Client: My target is a DUF538 domain-containing protein: MGILRRSVDYSSIALFFISLLSLSSSLTFSYPHPSTRSINDVGSPDIHDILPMYNIPKGLVPNAVKSYSFASRDGSFTVEMEHTCYVKFADDQLVYYDKIIKGKLSYGKVSEVSGIQAKRFLWVPVTGLDVDSDAGMVAFHVGPFTQKVPAQQFQTIPTCIKNRDFSLELKSFWANY

The starting design is a 70-residue minibinder: MILNFQEQNELFLEYIAKQLEKNGKKMPKEDLEEIAKNVKKYIPFYEKRGNKTIVEKLKQVLELLEKALQ

The two are predicted to dock like this:
């Protein structure tokens, strides 16, 4: 088990030597998520500080992360949440985060996402995103739709709304009929 | 009771179908057209994923929308 530290890329060096020995070379780094960041907590990176290094807005992940792991070979990640989480983003966009979120992370891109649903007429999976840095936009892949949103809207880390059933909330659309 | 998202979508589409049967002709045309636009995108999406139940309910909703728009 290694520590996910920037700069020297110690995990790439380890993968090189393991490959020379013909070993299965998938390295995974797992971290408990800091509940509070202090001066003395230098070895436990906050996922919200890592996301911007990949050009991913930090406000896409709520403040309820318990732990996460990252496999350097293919960018596979797993995020364990403290609990299931609903977030209401701008324009009343409702998004659900399950206790376990998986996907693949690369620079400016998240793909093969599981564990996130967005309410867009139906509840549909969020499968990934691509950052368009030139336009300042994030293109979210939500069911059959690609939805571009200004990256600026994701500058703050959201807080979870308590785990409630939003599925049968029909009051706004049909109230007048 | 907590329903999974498949069940939530099924109940939602059933509710929409009932409202369209009862009140579809009274709804603003632009609202009906917006719902139809979404339904038309969802049908091939769920067909590709083999979700026959959601596809059947979406087709029922689309038929009722088209009737209400006549």

How does it sit?

Consultant: Every structure and binding outcome here comes from computational prediction rather than measurement. The binder's first helix lies along target Leu122, Trp123 and Trp174. Its second covers target Phe121, Pro144 and Phe145, and the connecting loop reaches target Tyr177.

Client: In the first helix, binder Phe12 touches target Phe121, Leu122 and Leu170, Ile16 touches target Trp174, and Leu11 has no steady partner. Second-helix Lys41 meets target Phe145. How does p.Leu11Lys + p.Phe12Leu + p.Ile16Val + p.Lys41Leu alter the interaction?

Consultant: The predicted interaction is greatly diminished. Leu12 keeps only target Phe121, although Val16 and Leu41 pick up contacts. Reduced hydrophobic coverage may contribute, but no edit is isolated.

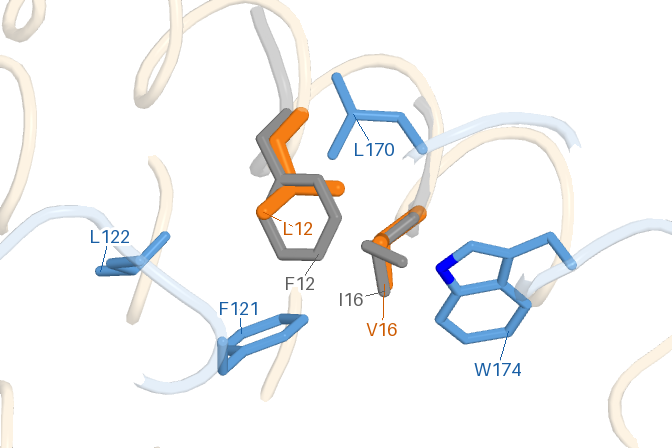
Edits p.Phe12Leu + p.Ile16Val, old side chains gray and new orange, with target Phe121, Leu122, Leu170 and Trp174 in blue. Each close-up shows one of several predicted models, with close polar atoms joined by dashes; only those that persist from model to model count as bonds in the text.

Client: Binder Phe5 rests against target Tyr96, Gln117 and Trp123, loop residue Met27 against target Trp174 and Tyr177, Asn38 against target Phe145, and Tyr46 against target Leu122. Does p.Phe5His + p.Met27Phe + p.Asn38Asp + p.Tyr46Phe hold on as well?

Consultant: Yes, about as well in the prediction, so the start remains the working design. His5 hydrogen-bonds to target Tyr86 and Gln117, while bonds to target Tyr177 and Arg120 disappear elsewhere, perhaps cancelling any gain.

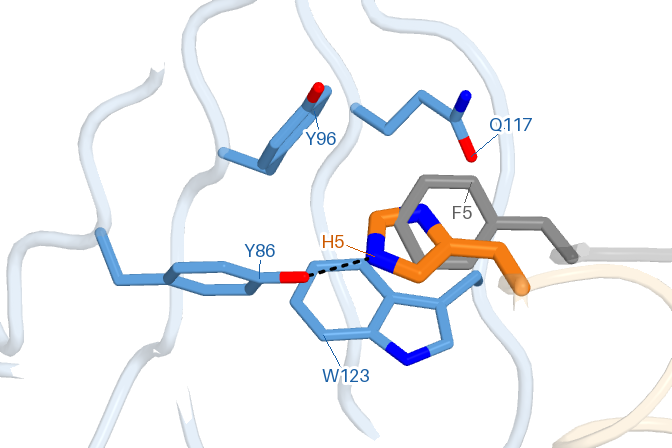
Edit p.Phe5His with target Tyr86, Tyr96, Gln117 and Trp123.

Client: First-helix Leu13 touches target Leu122. True or false: p.Leu13Phe would boost affinity.

Consultant: False; predicted affinity falls sharply. Phe13 still meets target Leu122, but binder Ile35 and Tyr42 lose target Phe121. The larger ring probably disturbs the second helix's seating.

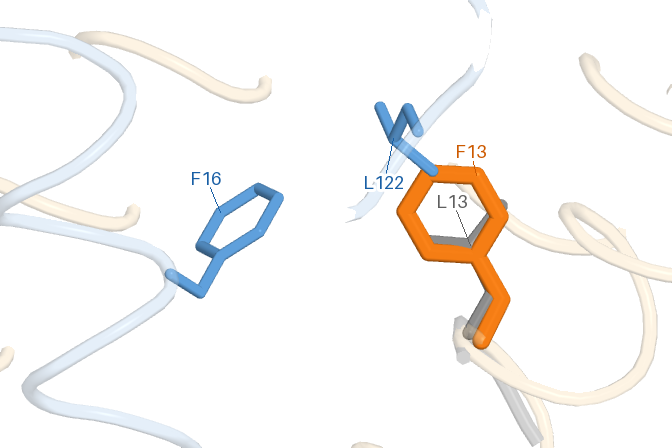
Edit p.Leu13Phe with target Phe16 and Leu122, the old binder overlaid on the new pose.

Client: Binder Tyr42 hydrogen-bonds to the target's Arg120 backbone and touches its Phe121, Leu122, Val124, Pro144 and Phe145. Binder Val39 also meets target Phe121, while Phe5 and Ile16 meet the target's tryptophans. Is p.Phe5Ala + p.Ile16Gln + p.Val39Lys + p.Tyr42Trp neutral?

Consultant: No, it is predicted to be highly detrimental. The binder cannot be placed reliably, so its new contacts are unknown. Removing several hydrophobic side chains together is a plausible cause.

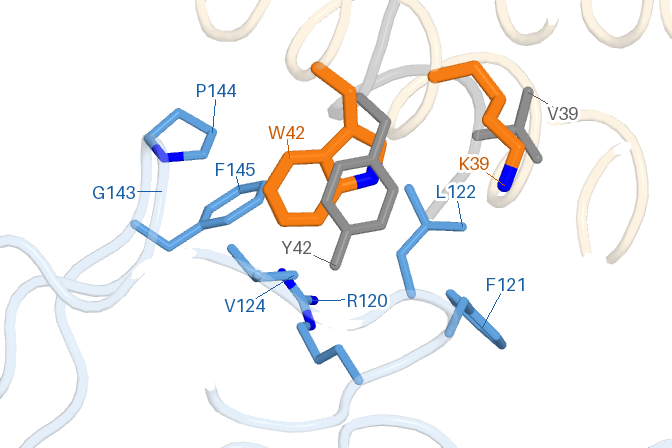
Edits p.Tyr42Trp + p.Val39Lys with target Arg120, Phe121, Leu122 and Phe145.

Client: My colleague thinks p.Tyr42Glu alone, replacing that well-surrounded second-helix ring, binds more poorly. Is that so?

Consultant: Yes, predicted binding is far poorer. Glu42 retains only target Leu122 and Phe145. A carboxylate likely pays heavily for leaving water to enter this nonpolar patch.

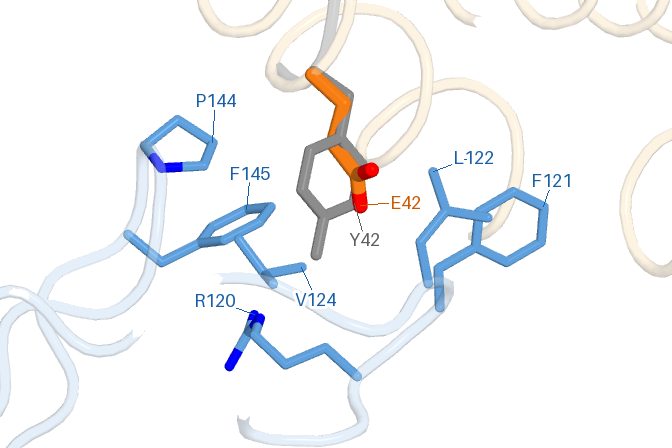
Edit p.Tyr42Glu with target Arg120, Phe121, Leu122 and Phe145.

Client: With p.Tyr42Phe, the hydroxyl that can bond to target Arg120 goes. Which way does binding move?

Consultant: No real change is predicted, and the working design keeps tyrosine. Phe42 loses the hydrogen bond but preserves the packing, suggesting that the ring matters more than the hydroxyl.

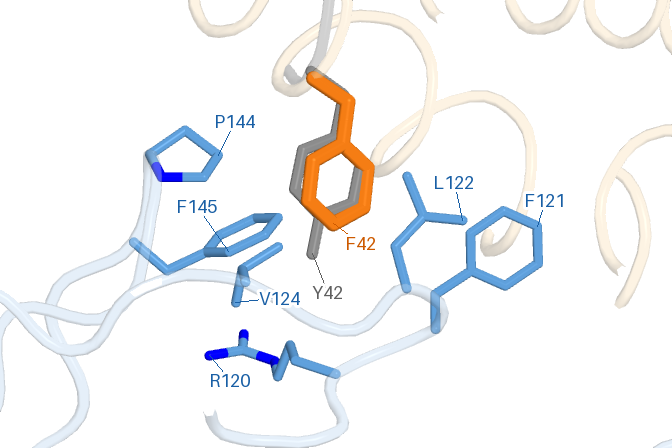
Edit p.Tyr42Phe with target Arg120, Phe121, Val124 and Phe145.

Client: First-helix Gln8 hydrogen-bonds to target Trp123 and touches target Ser167. How does p.Gln8Glu alter the interaction?

Consultant: The modelled interaction is enhanced, and this becomes the working design. Glu8 keeps the hydrogen bond, touches target Phe166 and forms a salt bridge with target Arg164. That attraction, with new packing by binder Leu3 and Leu11 against target Phe166, probably outweighs the like charge of nearby target Glu169.

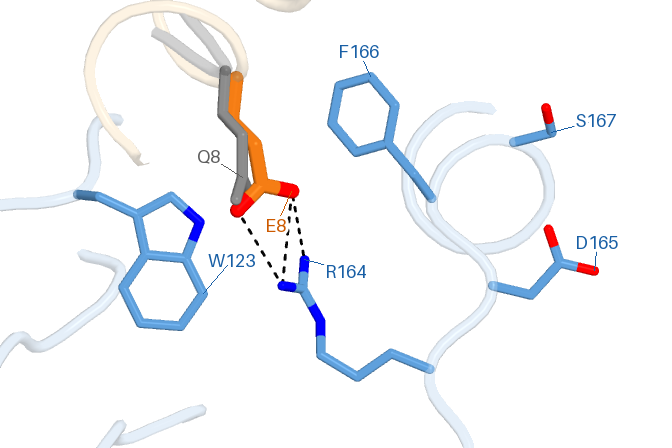
Edit p.Gln8Glu with target Trp123, Arg164, Phe166 and Ser167.

Client: Besides that Leu3 contact, binder Phe5 lies against target Trp123, and binder Phe12 and Tyr42 share target Phe121 and Leu122. Does p.Leu3Val + p.Phe5Tyr + p.Phe12Gln + p.Tyr42Ile hold on as well?

Consultant: No, it is expected to hold less well. Gln12 keeps only target Leu170, and Ile42 loses target Arg120, Leu122 and Val124. Thinner packing around target Leu122 may be responsible.

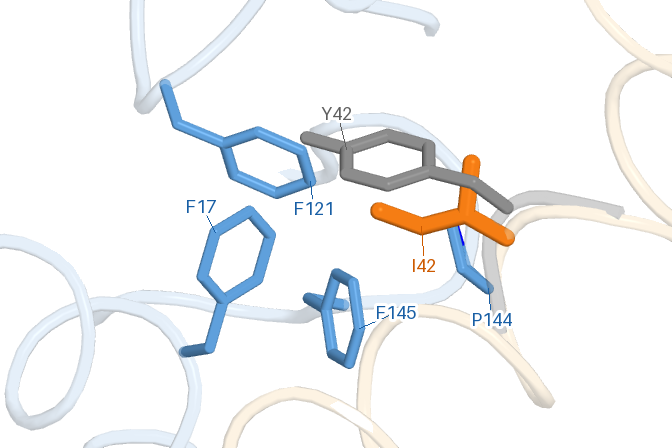
Edit p.Tyr42Ile with target Phe17, Phe121, Pro144 and Phe145, the old binder overlaid on the new pose.

Client: Second-helix Ile35 touches target Phe121. True or false: p.Ile35Phe would raise affinity.

Consultant: False; computed affinity drops steeply. Phe35 keeps that contact, but binder Val39 loses it, and binder Pro28 and Asp31 release target Tyr177. The ring may be too bulky among these particular neighbours.

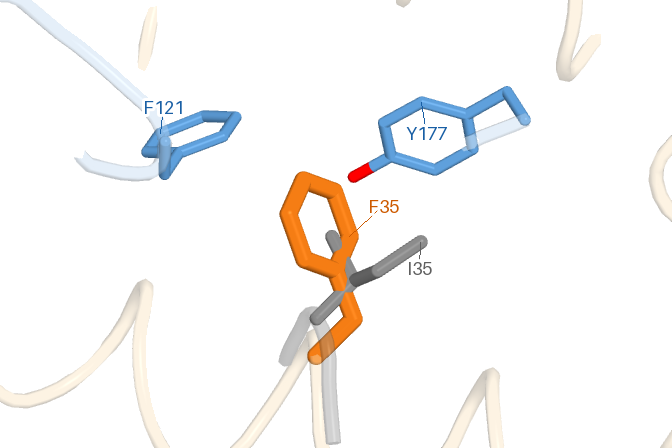
Edit p.Ile35Phe with target Phe121 and Tyr177, the old binder overlaid on the new pose.

Client: Binder Phe5 meets target Trp123, Met27 meets target Trp174 and Tyr177, and binder Phe12 and Tyr42 meet target Phe121. Is p.Phe5Ile + p.Phe12Gln + p.Met27Glu + p.Tyr42Trp neutral?

Consultant: No, the prediction is strongly detrimental. The binder shifts, Trp42 misses target Arg120 and Val124, and binder Ile16 and Leu20 leave target Trp174. Together, the edits seem to unseat that hydrophobic packing.

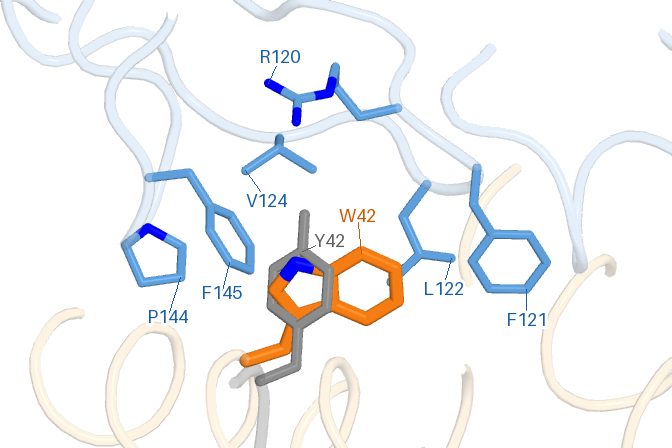
Edit p.Tyr42Trp with target Arg120, Phe121, Val124 and Phe145.

Client: Binder Glu8 pairs with target Arg164, Met27 touches target Trp174 and Tyr177, Asn38 hydrogen-bonds to target Arg120, and loop residue Asn51 has no lasting contact. My colleague expects p.Glu8Gln + p.Met27Gln + p.Asn38Glu + p.Asn51Asp to bind more poorly. Do you?

Consultant: Yes, the prediction agrees. Glu38 gains a salt bridge with target Arg120, but Gln8 loses the one to target Arg164, and Gln27 leaves target Trp174. The new pairing apparently cannot compensate.

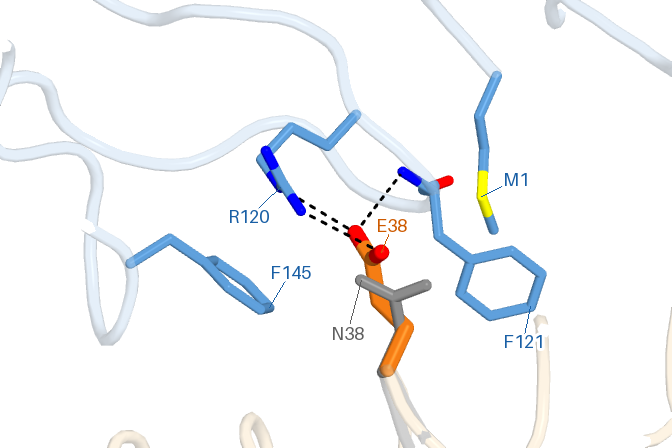
Edit p.Asn38Glu with target Met1, Arg120, Phe121 and Phe145.

Client: Binder Phe5 sits among target Tyr86, Tyr96, Gln117 and Trp123. Binder Phe12 and Ile35 share target Phe121, while third-helix Val55 has no steady partner. Which way does p.Phe5His + p.Phe12Thr + p.Ile35Phe + p.Val55Thr move binding?

Consultant: Upward: predicted binding improves, and all four edits enter the working design. His5 hydrogen-bonds to target Tyr86 and Gln117, Thr12 touches only target Leu122, and Phe35 meets target Phe121. Binder Tyr46 gains a bond to the target's Trp123 backbone. Perhaps the smaller residue 12 makes room for Phe35, which hurts on its own, but no single edit can take the credit.

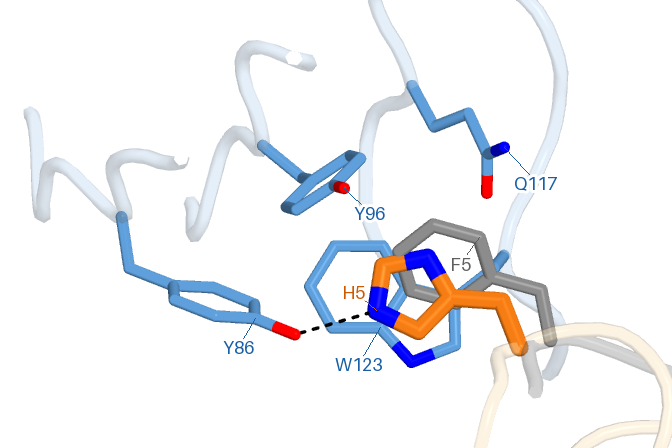
Edit p.Phe5His with target Tyr86, Tyr96, Gln117 and Trp123.

Client: Second-helix Asn38 now touches target Phe145. How does p.Asn38Leu alter the interaction?

Consultant: The predicted interaction is essentially unaltered, so Asn38 stays. Leucine makes the same contact, suggesting that extra hydrophobicity buys little here.

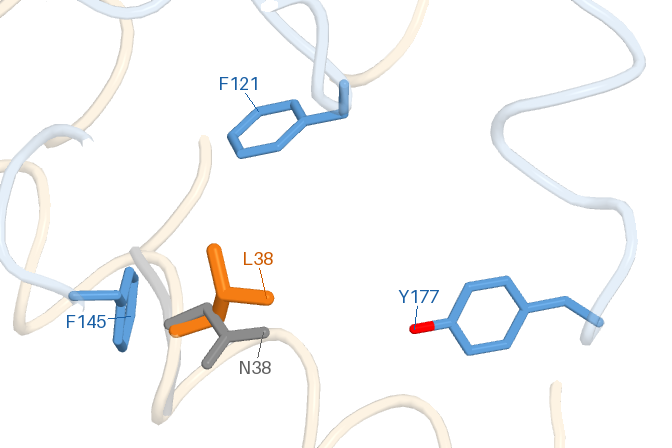
Edit p.Asn38Leu with target Phe121, Phe145 and Tyr177.

Client: Along the second helix, Glu34 has no steady partner, Phe35 meets target Phe121, Lys41 meets target Pro144 and Phe145, and binder Phe45 spans target Pro125, Thr127, Gly143 and Pro144. Does p.Glu34Asp + p.Phe35Val + p.Lys41Pro + p.Phe45Met hold on as well?

Consultant: No, its modelled hold is weaker. Val35 loses steady contact, and Met45 reaches only target Val124 and Gly143. Losing the rings probably costs packing, and proline may strain the helix.

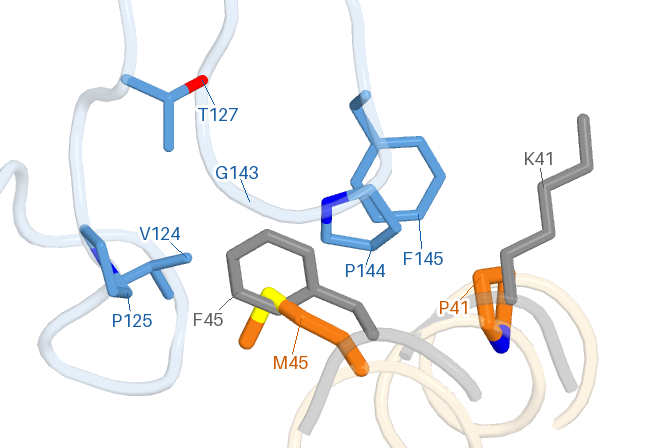
Edits p.Phe45Met + p.Lys41Pro with target Pro125, Thr127, Gly143, Pro144 and Phe145.

Client: Binder His5 bonds to target Tyr86 and Gln117, and binder Tyr46 to the target's Trp123 backbone. Ile16 touches target Phe121 and Trp174; Arg49 touches target Pro125. True or false: p.His5Phe + p.Ile16Val + p.Tyr46Phe + p.Arg49Gln would boost affinity.

Consultant: False; predicted affinity stays about level, and the working design stands. Those hydrogen bonds vanish, but Phe46 lies against target Leu122 and Val124, and binder Glu8 pairs with target Lys119, possibly compensating.

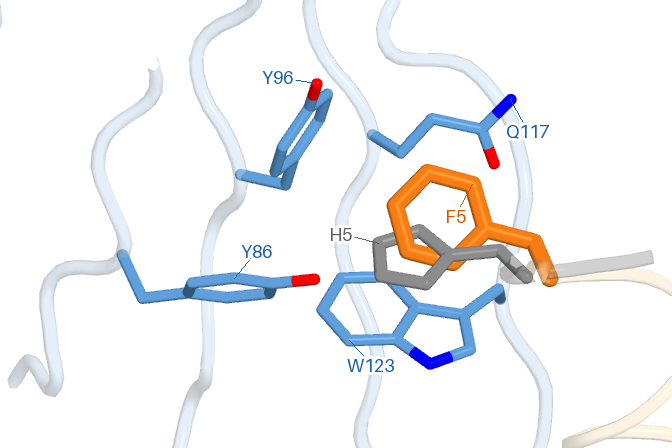
Edit p.His5Phe with target Tyr86, Tyr96, Gln117 and Trp123.

Client: Binder Met1 has no lasting contact, Leu13 touches target Leu122, Tyr15 touches target Leu170, and Tyr42 fills the patch around target Phe145. Is p.Met1Glu + p.Leu13Phe + p.Tyr15Phe + p.Tyr42Phe neutral?

Consultant: No, it is predicted to be detrimental. Phe15 moves to target Trp174, while binder His5 and Asn9 lose packing against target Gln117 and Trp123 respectively. Given the single edits, Phe13 is a likelier cause than Phe42.

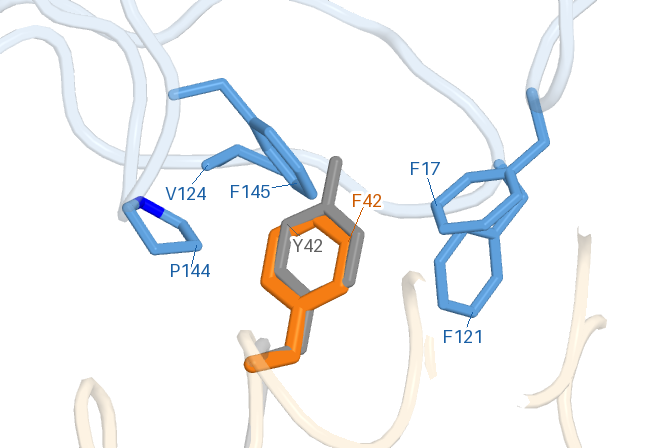
Edit p.Tyr42Phe with target Phe17, Phe121, Val124 and Phe145, the old binder overlaid on the new pose.

Client: Which design comes out best overall?

Consultant: The one carrying p.Phe5His + p.Gln8Glu + p.Phe12Thr + p.Ile35Phe + p.Val55Thr: MILNHQEENELTLEYIAKQLEKNGKKMPKEDLEEFAKNVKKYIPFYEKRGNKTITEKLKQVLELLEKALQ

It is predicted to bind far better than the start, with a confidently modelled interface.

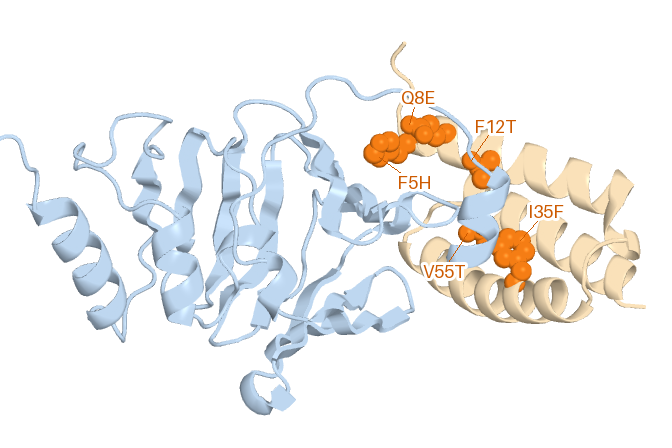
The final complex, target pale blue and binder pale orange, with side chains that differ from the start as orange spheres.

Client: What does this target want from a binder?

Consultant: The predictions favor hydrophobic cover over target Phe121, Leu122, Pro144 and Phe145. On the binder, that means tyrosine or phenylalanine at 42, leucine at 13 and probably phenylalanine at 45. Phenylalanine at 35 is favored only in combination, possibly needing a small residue at 12. Nonpolar residues at 16, 20 and 27 cover target Trp174.

Near target Trp123, they favor glutamate at binder position 8, although its salt bridge is absent from the final design. Histidine or phenylalanine both appear to suit position 5, and Asn9 and Tyr46 bond to the target's backbone.

They argue against a negative charge at 42, extra bulk at 13 and enlarging 35 alone, and less certainly against polar residues at 16 or 27 and proline in the second helix.